A valine on a helix of ribosomal RNA small subunit methyltransferase A sat at the heart of this binding site, ringed by side chains from a 94-residue minibinder.

The target sequence: MILNNLNALPSIAKHASKHGIAPIKKYGQNFIFDSSLCDKIVRVSELQENDLVLEIGSGTAGLTRAILACNPKSLTVIETDVRCIPLLMEIRELFPNLHIVHSDATKFDLSSLTHDKITIISNLPYQIGTELVIKWLKKLPLINSMTLMLQKEVVDRICGKVGTKSYGRLSVICQLLCSVEKCFDVNPQAFYPAPKVHSAIVKLVPYNNNALTAELIEKVELITRLAFGKRRKMIKSSLKTLTSCIEDLLAKLKIDNFCRSENLSPQDYLSLAKLCLE

The starting binder: MDLEDEVEEFFNQQFIELYEEVLNNTDITKEKLRKMLEKIQQSLEEYFEKLKEKYKDNPEKMEEIEELQKDMAELFKKLSAKLFRWIEKKRKKK

Structure prediction before any mutation:
């Protein structure tokens, strides 16, 4: 059934051409025509048949097809481009578990889909990709996992290691809330049009951390904003506006006064935030 | 935001209610689809009339607006045709 339905579809390229689909610069569209790349993304996602899957932006529906080939419980596609909707409707005729929502992804509420956990698999539009990740980090109880294609620089920041150039605010918040893995790089030639920079696939899996309250997360965000705003300064200098007792708090945590923001682990930032709230 | 982006955003927004109905109502009629498409067509015509008035003294913008209007009308026509074919196909399978 599934294989026969996939074979009934034209090639990705022919299907997109039939619908006159061309990239729109505002939407940040870089289309994938390579079905092997799409299959690889779904493989690293570890998608299961009972999963409720969300995809942001279908484009040519190459990734959409790869997801449907795994027969998930459902796939919901959020698509703002009116040109892509008829293409998706043709696919839905063969795959009744495909649900199509014409909406702006930045305004879409995940809780409207289900009370169960959602698996997110997407080639994110580069212009809104980081914004979406940050929004989803505030909705992690609804999320099983996220497998995302983003600009390589953004993925490197998400996965940035302590003490490295890529390590920053995004590294801290993502790594406190999720296990993060840079899965693989993608050459610009895999897309049409080819972007100027490389892309990469990142996988984020939320921790089951009942202790991380919204208040605590907000405190971590404040601390990292202050700390990384002055990267070349010692951490005590960067955080002196946070509390007059900053040196006492650093001593409690056995953190060297001469450390810079990049030298504190995500756990160090969390510990510091907890002490500030006591 | 440049003029092309603004026009494309407006165009996509006009389809929100129609696609909500088409995607979620298995019993949508040709008459209802036609009425919704007529409403969208009227909104597009009014939008471009306002845009032409806004830029009536700017020949470069006016030329750009007229080209965008032609492109959007062609896209609207193609999308409309696809939606009517979809309804016909769906009714035959009933």

That valine, Val82, belonged to a largely hydrophobic target patch with Ile85, Pro86, Met89 and Ile100, bordered by His102. The binder covered it with helices 1 and 3, while the start of helix 1 reached the target's Ile24, Lys26 and Tyr27.

Each mutant was built from the best design so far, called the template. All structures and outcomes here were computed predictions, untested by experiment.

## Mutant 1: E8M, E9D, L79T, K82M

Think of E8M, E9D, L79T and K82M together as a predicted downgrade to binding. In the template, Glu9 formed a salt bridge with target Lys26, and Leu79 covered target Val82 and Pro86. Shortening either may have hurt, but the mutant could not be placed reliably enough to tell.

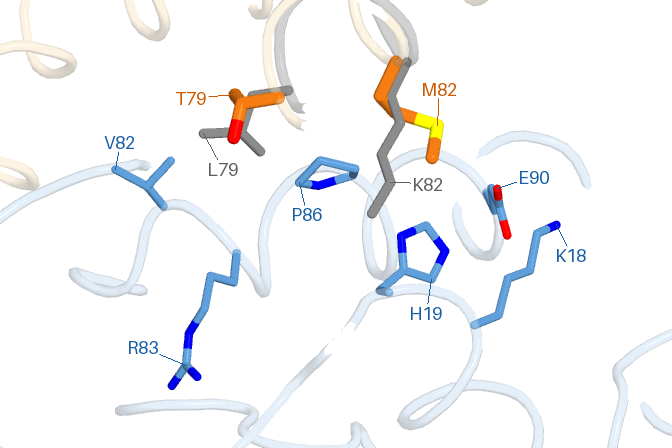
K82M and L79T near target His19, Val82 and Pro86, with old side chains in gray, new ones in orange and target residues in blue. These views use one predicted model apiece and draw its polar contacts as dashes; the description keeps to bonds found in a majority of the models.

## Mutant 2: D5E

In terms of predicted binding, D5E was neither a gain nor a loss, so the template stayed. Asp5 had rested against target Lys26, which the longer glutamate only grazed. Binder Glu4 picked up that lysine while Glu9 lost its salt bridge, suggesting a roughly even trade.

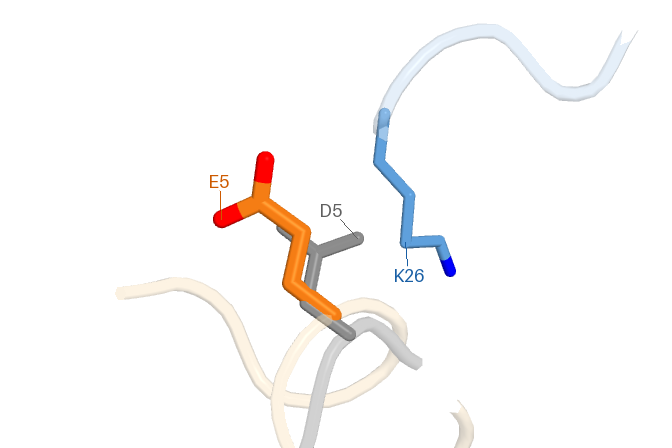
D5E beside target Lys26.

## Mutant 3: N12I, L79A

N12I with L79A was evaluated for its effect on binding, and the prediction was strongly unfavorable. Binder Asn12 had hydrogen-bonded to target Tyr27 and the Val82 backbone. No trustworthy complex emerged, but isoleucine's side chain cannot make those bonds, and alanine would cover less of the patch than Leu79 had.

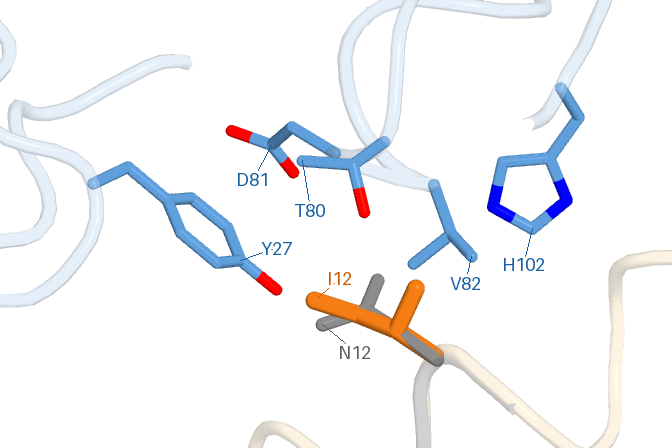
N12I, overlaid on the template's pose, with target Tyr27, Asp81 and Val82.

## Mutant 4: L23F

Relative to the template, L23F seemed to strongly disfavor complex formation in the model. Binder Leu23 had nestled among target Ile85, Met89 and Ile100. The mutant's placement was uncertain, but a rigid aromatic ring plausibly fitted that spot less well than a smaller, branched chain.

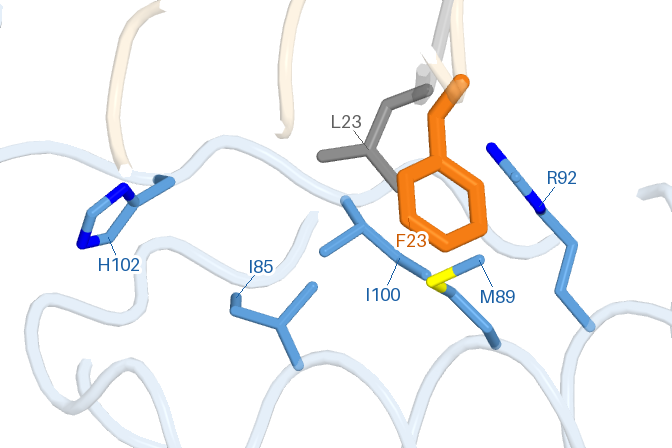
L23F, overlaid on the template's pose, with target Ile85, Met89 and Ile100.

## Mutant 5: E8K, F11Y, Y19F, L83P

Think of E8K, F11Y, Y19F and L83P as a large downgrade to predicted binding. Binder Phe11 and Tyr19 had touched target Val82, and Leu83 had touched target Met89. Proline may have disrupted helix 3, though without a dependable structure no single mutation could be blamed.

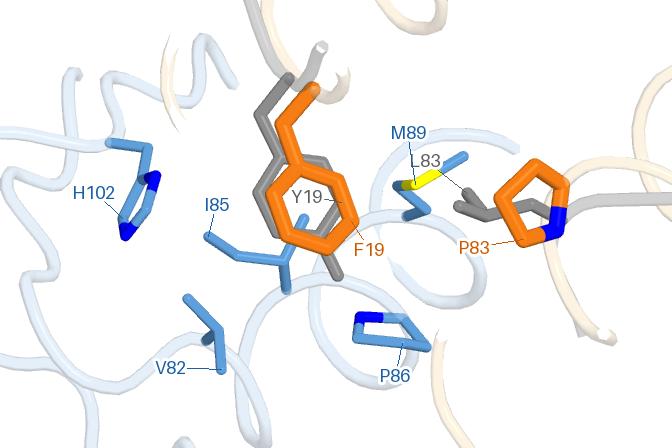
Y19F and L83P with target Val82, Met89 and His102.

## Mutant 6: D5P, Y19N, L23Y, L83V

For modelled binding, D5P, Y19N, L23Y and L83V were a long step backward. The binder found no convincing position. Its Tyr19 and Leu23 had shared target Ile85, so removing one ring and adding another may have spoiled that packing, while proline could have strained helix 1.

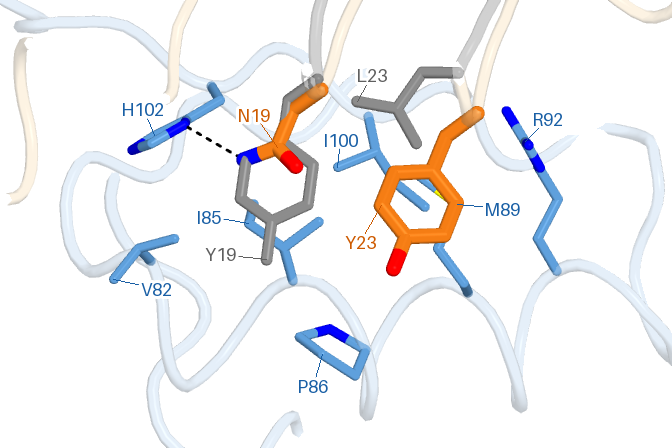
L23Y and Y19N with target Val82, Ile85, Met89 and Ile100.

## Mutant 7: I16L, V22A

When I16L and V22A were evaluated together, the computed verdict on binding was strongly unfavorable. Binder Ile16 had only brushed target His102, and Val22 had leaned on target Met89. Those modest contacts hardly explained so large a drop, and the new arrangement was unresolved.

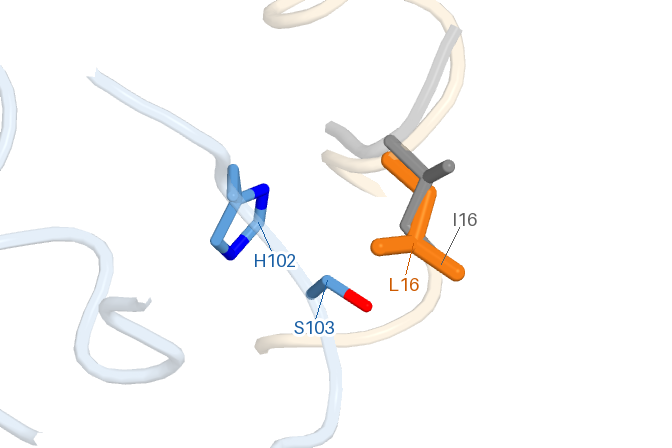
I16L near target His102 and Ser103.

## Mutant 8: E8M, F15W, Y19F, K82M

Relative to the template, E8M, F15W, Y19F and K82M were predicted to favor complex formation, and all were carried forward. Binder Met8 lay against target Tyr27, whereas Glu8 had touched Ile24, and Trp15 offered target Val82 a broader ring.

Phe19 kept its packing on target Val82, Ile85 and His102 but lost the hydrogen bond to the Val82 backbone. Binder Met82 likewise kept target Pro86 and let go of His19. Hydrophobic coverage may have outweighed the lost polar bonds, although the credit belonged to the whole set.

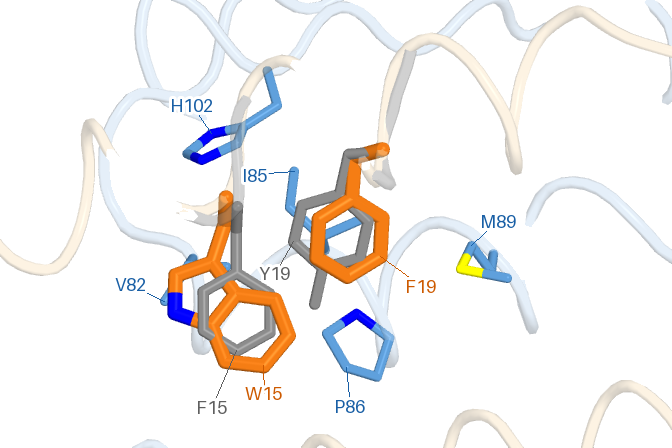
Y19F and F15W with target Val82, Ile85 and His102.

## Mutant 9: I16H, K70V

Think of I16H with K70V as a predicted upgrade to binding, and this mutant became the template. Binder His16 retained isoleucine's contact with target His102 and added a hydrogen bond to its backbone. Position 70 made no lasting target contact before or after, so histidine was the likelier contributor, though it was never tried alone.

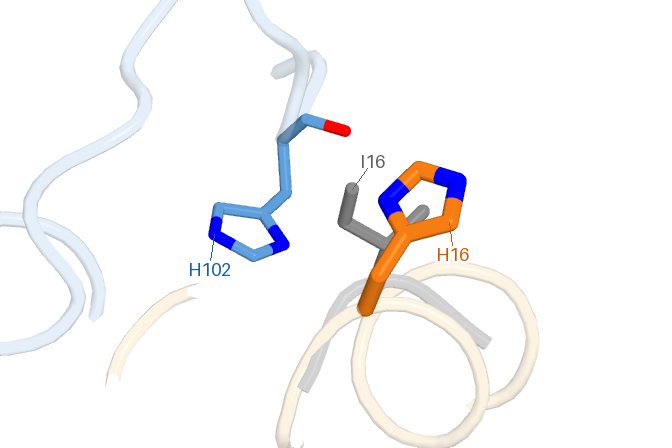
I16H beside target His102.

## Mutant 10: N12D, L23F, E45K, W86Y

In terms of expected binding, N12D, L23F, E45K and W86Y were a major step backward. Binder Asp12 still made hydrogen bonds but brought a negative charge close to target Asp81, probably causing repulsion. Phe23 lost leucine's contact with target Ile85, and the binder shifted. Tyr86 stayed on target Met89, while Lys45 lay outside the interface.

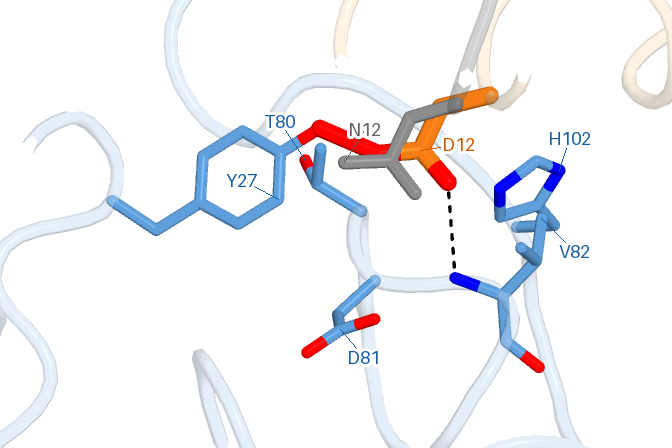
N12D with target Tyr27, Asp81 and Val82.

## Mutant 11: L23F, K32D, M82Y, W86Y

L23F, K32D, M82Y and W86Y were evaluated for binding, and the model's call was strongly unfavorable. The contacts did not explain it: binder Phe23 and Tyr86 kept their predecessors' partners, and Tyr82 reached beyond target Pro86 to Met89 and Glu90. L23F was a suspect, having fared badly alone.

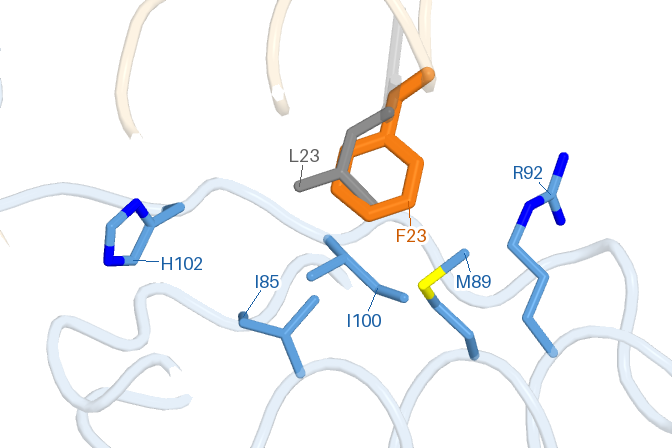
L23F among target Ile85, Met89 and Ile100.

## Mutant 12: D5V

Compared with the template, D5V seemed to favor the modelled complex, and it was kept. Asp5 by now only skimmed target Tyr27, whereas valine settled against both Lys26 and Tyr27. Since glutamate had brought no gain earlier, this spot appeared to reward nonpolar contact with the lysine's stem and the tyrosine's ring more than negative charge.

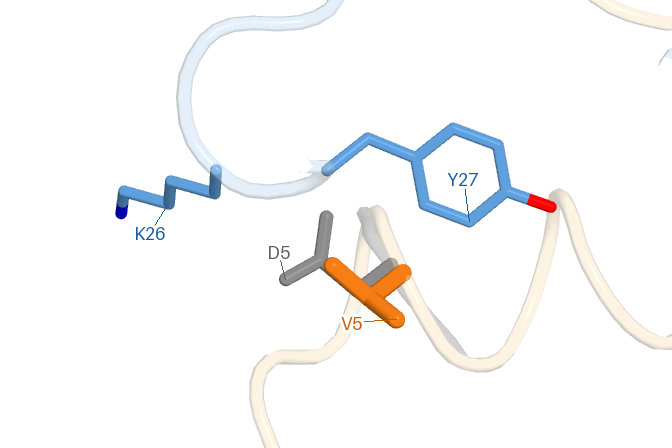
D5V beside target Lys26 and Tyr27.

## Mutant 13: L83S

Think of L83S as a downgrade to computed binding. Neither leucine nor serine held steady contact with the target here, yet binder His16 lost a hydrogen bond to target His102. Leucine may have helped indirectly, by bracing the binder's helices.

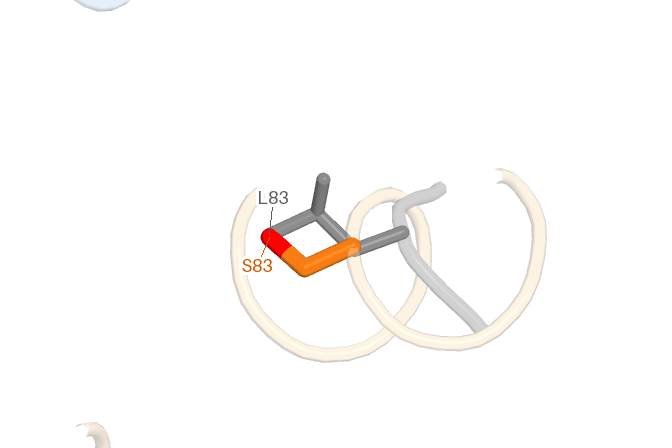
L83S, with no target residue close enough to draw.

## Mutant 14: T26P, L83S

For predicted binding, T26P with L83S was a step back from the template. Neither position engaged the target, but the His16 bond went again, and binder Val22 and Leu23 lost contact with target Met89 and Ile85, respectively. That fitted a supporting role for Leu83, leaving the loop proline's own effect unclear.

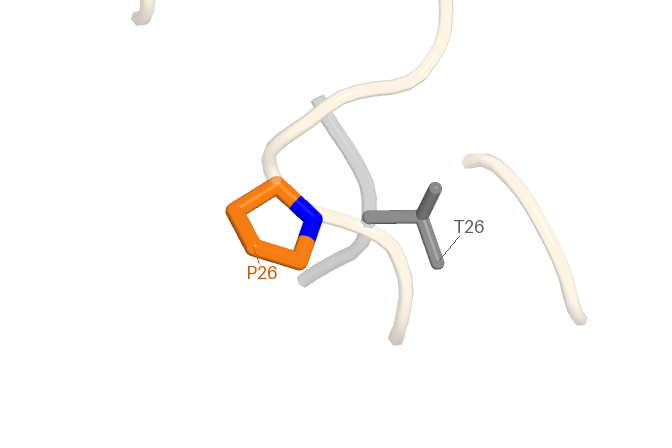
T26P, with no target residue near enough to show.

## Mutant 15: V22M, K78H

V22M with K78H was assessed for binding, and the prediction was unfavorable. Binder His78 gained a hydrogen bond to the backbone of target His19, but Met22 only grazed target Met89, where valine had packed. Binder Lys89 also lost its salt bridge to target Glu93. Those losses apparently outweighed the new bond.

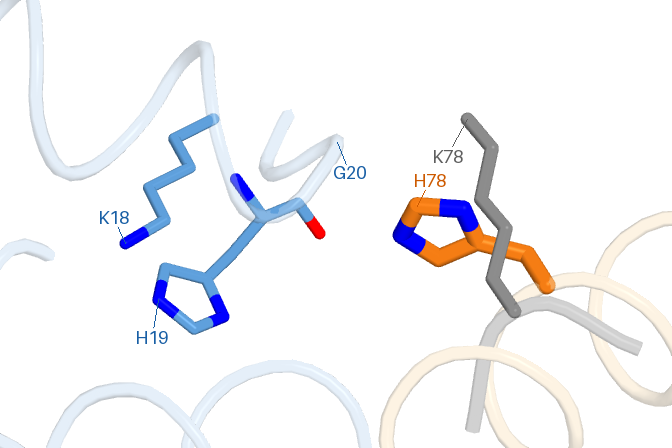
K78H near target Lys18, His19 and Gly20.

## Mutant 16: E4D

Relative to the template, E4D seemed to leave predicted complex formation about the same, and it was not kept. Glu4 had rested on target Ile24, while the shorter aspartate merely brushed Lys26. This peripheral contact probably mattered little.

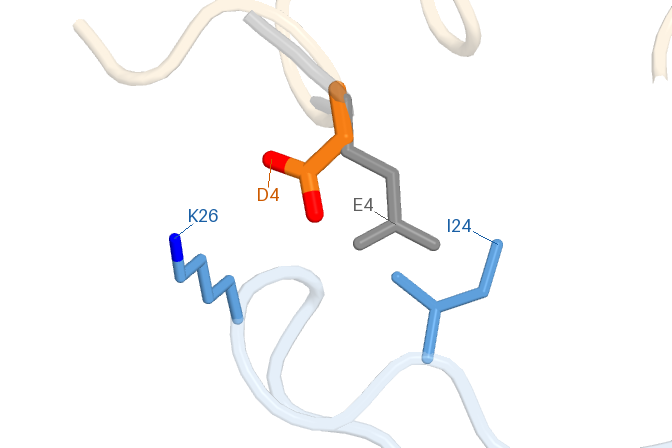
E4D near target Ile24 and Lys26.

## The final design

The best design was mutant 12, predicted to bind far better than the start, with a confidently modelled interface. It carried D5V, E8M, F15W, I16H, Y19F, K70V and K82M.

Its sequence: MDLEVEVMEFFNQQWHELFEEVLNNTDITKEKLRKMLEKIQQSLEEYFEKLKEKYKDNPEKMEEIEELQVDMAELFKKLSAMLFRWIEKKRKKK

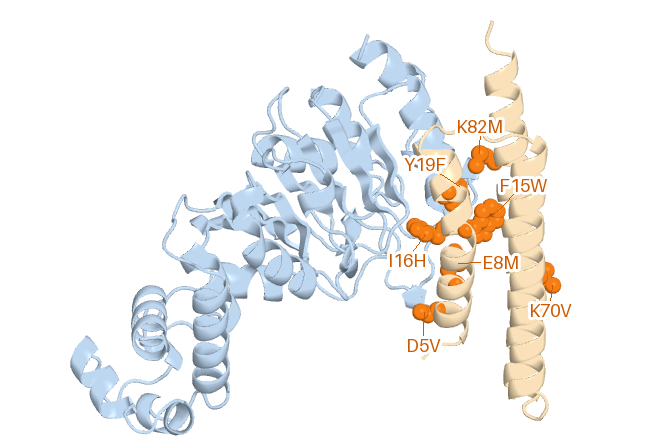
The final complex, with the target in pale blue, the binder in pale orange and side chains that differ from the start as orange spheres.

## What this target wanted

The predictions favored a close-fitting hydrophobic center: aromatic rings at binder positions 11, 15 and 19 around target Val82, Leu79 and Met82 over target Pro86, and Val22, Leu23 and Trp86 against target Met89. Nonpolar Val5 and Met8 extended that coverage to target Tyr27.

The favored polar contacts came from a neutral Asn12 bonding to target Tyr27 and the Val82 backbone, His16 bonding to target His102, and Lys89 pairing with target Glu93.

The clearest things to avoid were an aromatic ring at binder position 23 and serine in place of the supporting Leu83. Less directly, because these changes came in combinations, the predictions also argued against an acidic or hydrophobic residue at 12, resizing Val22, shrinking Leu79 and putting proline inside a helix.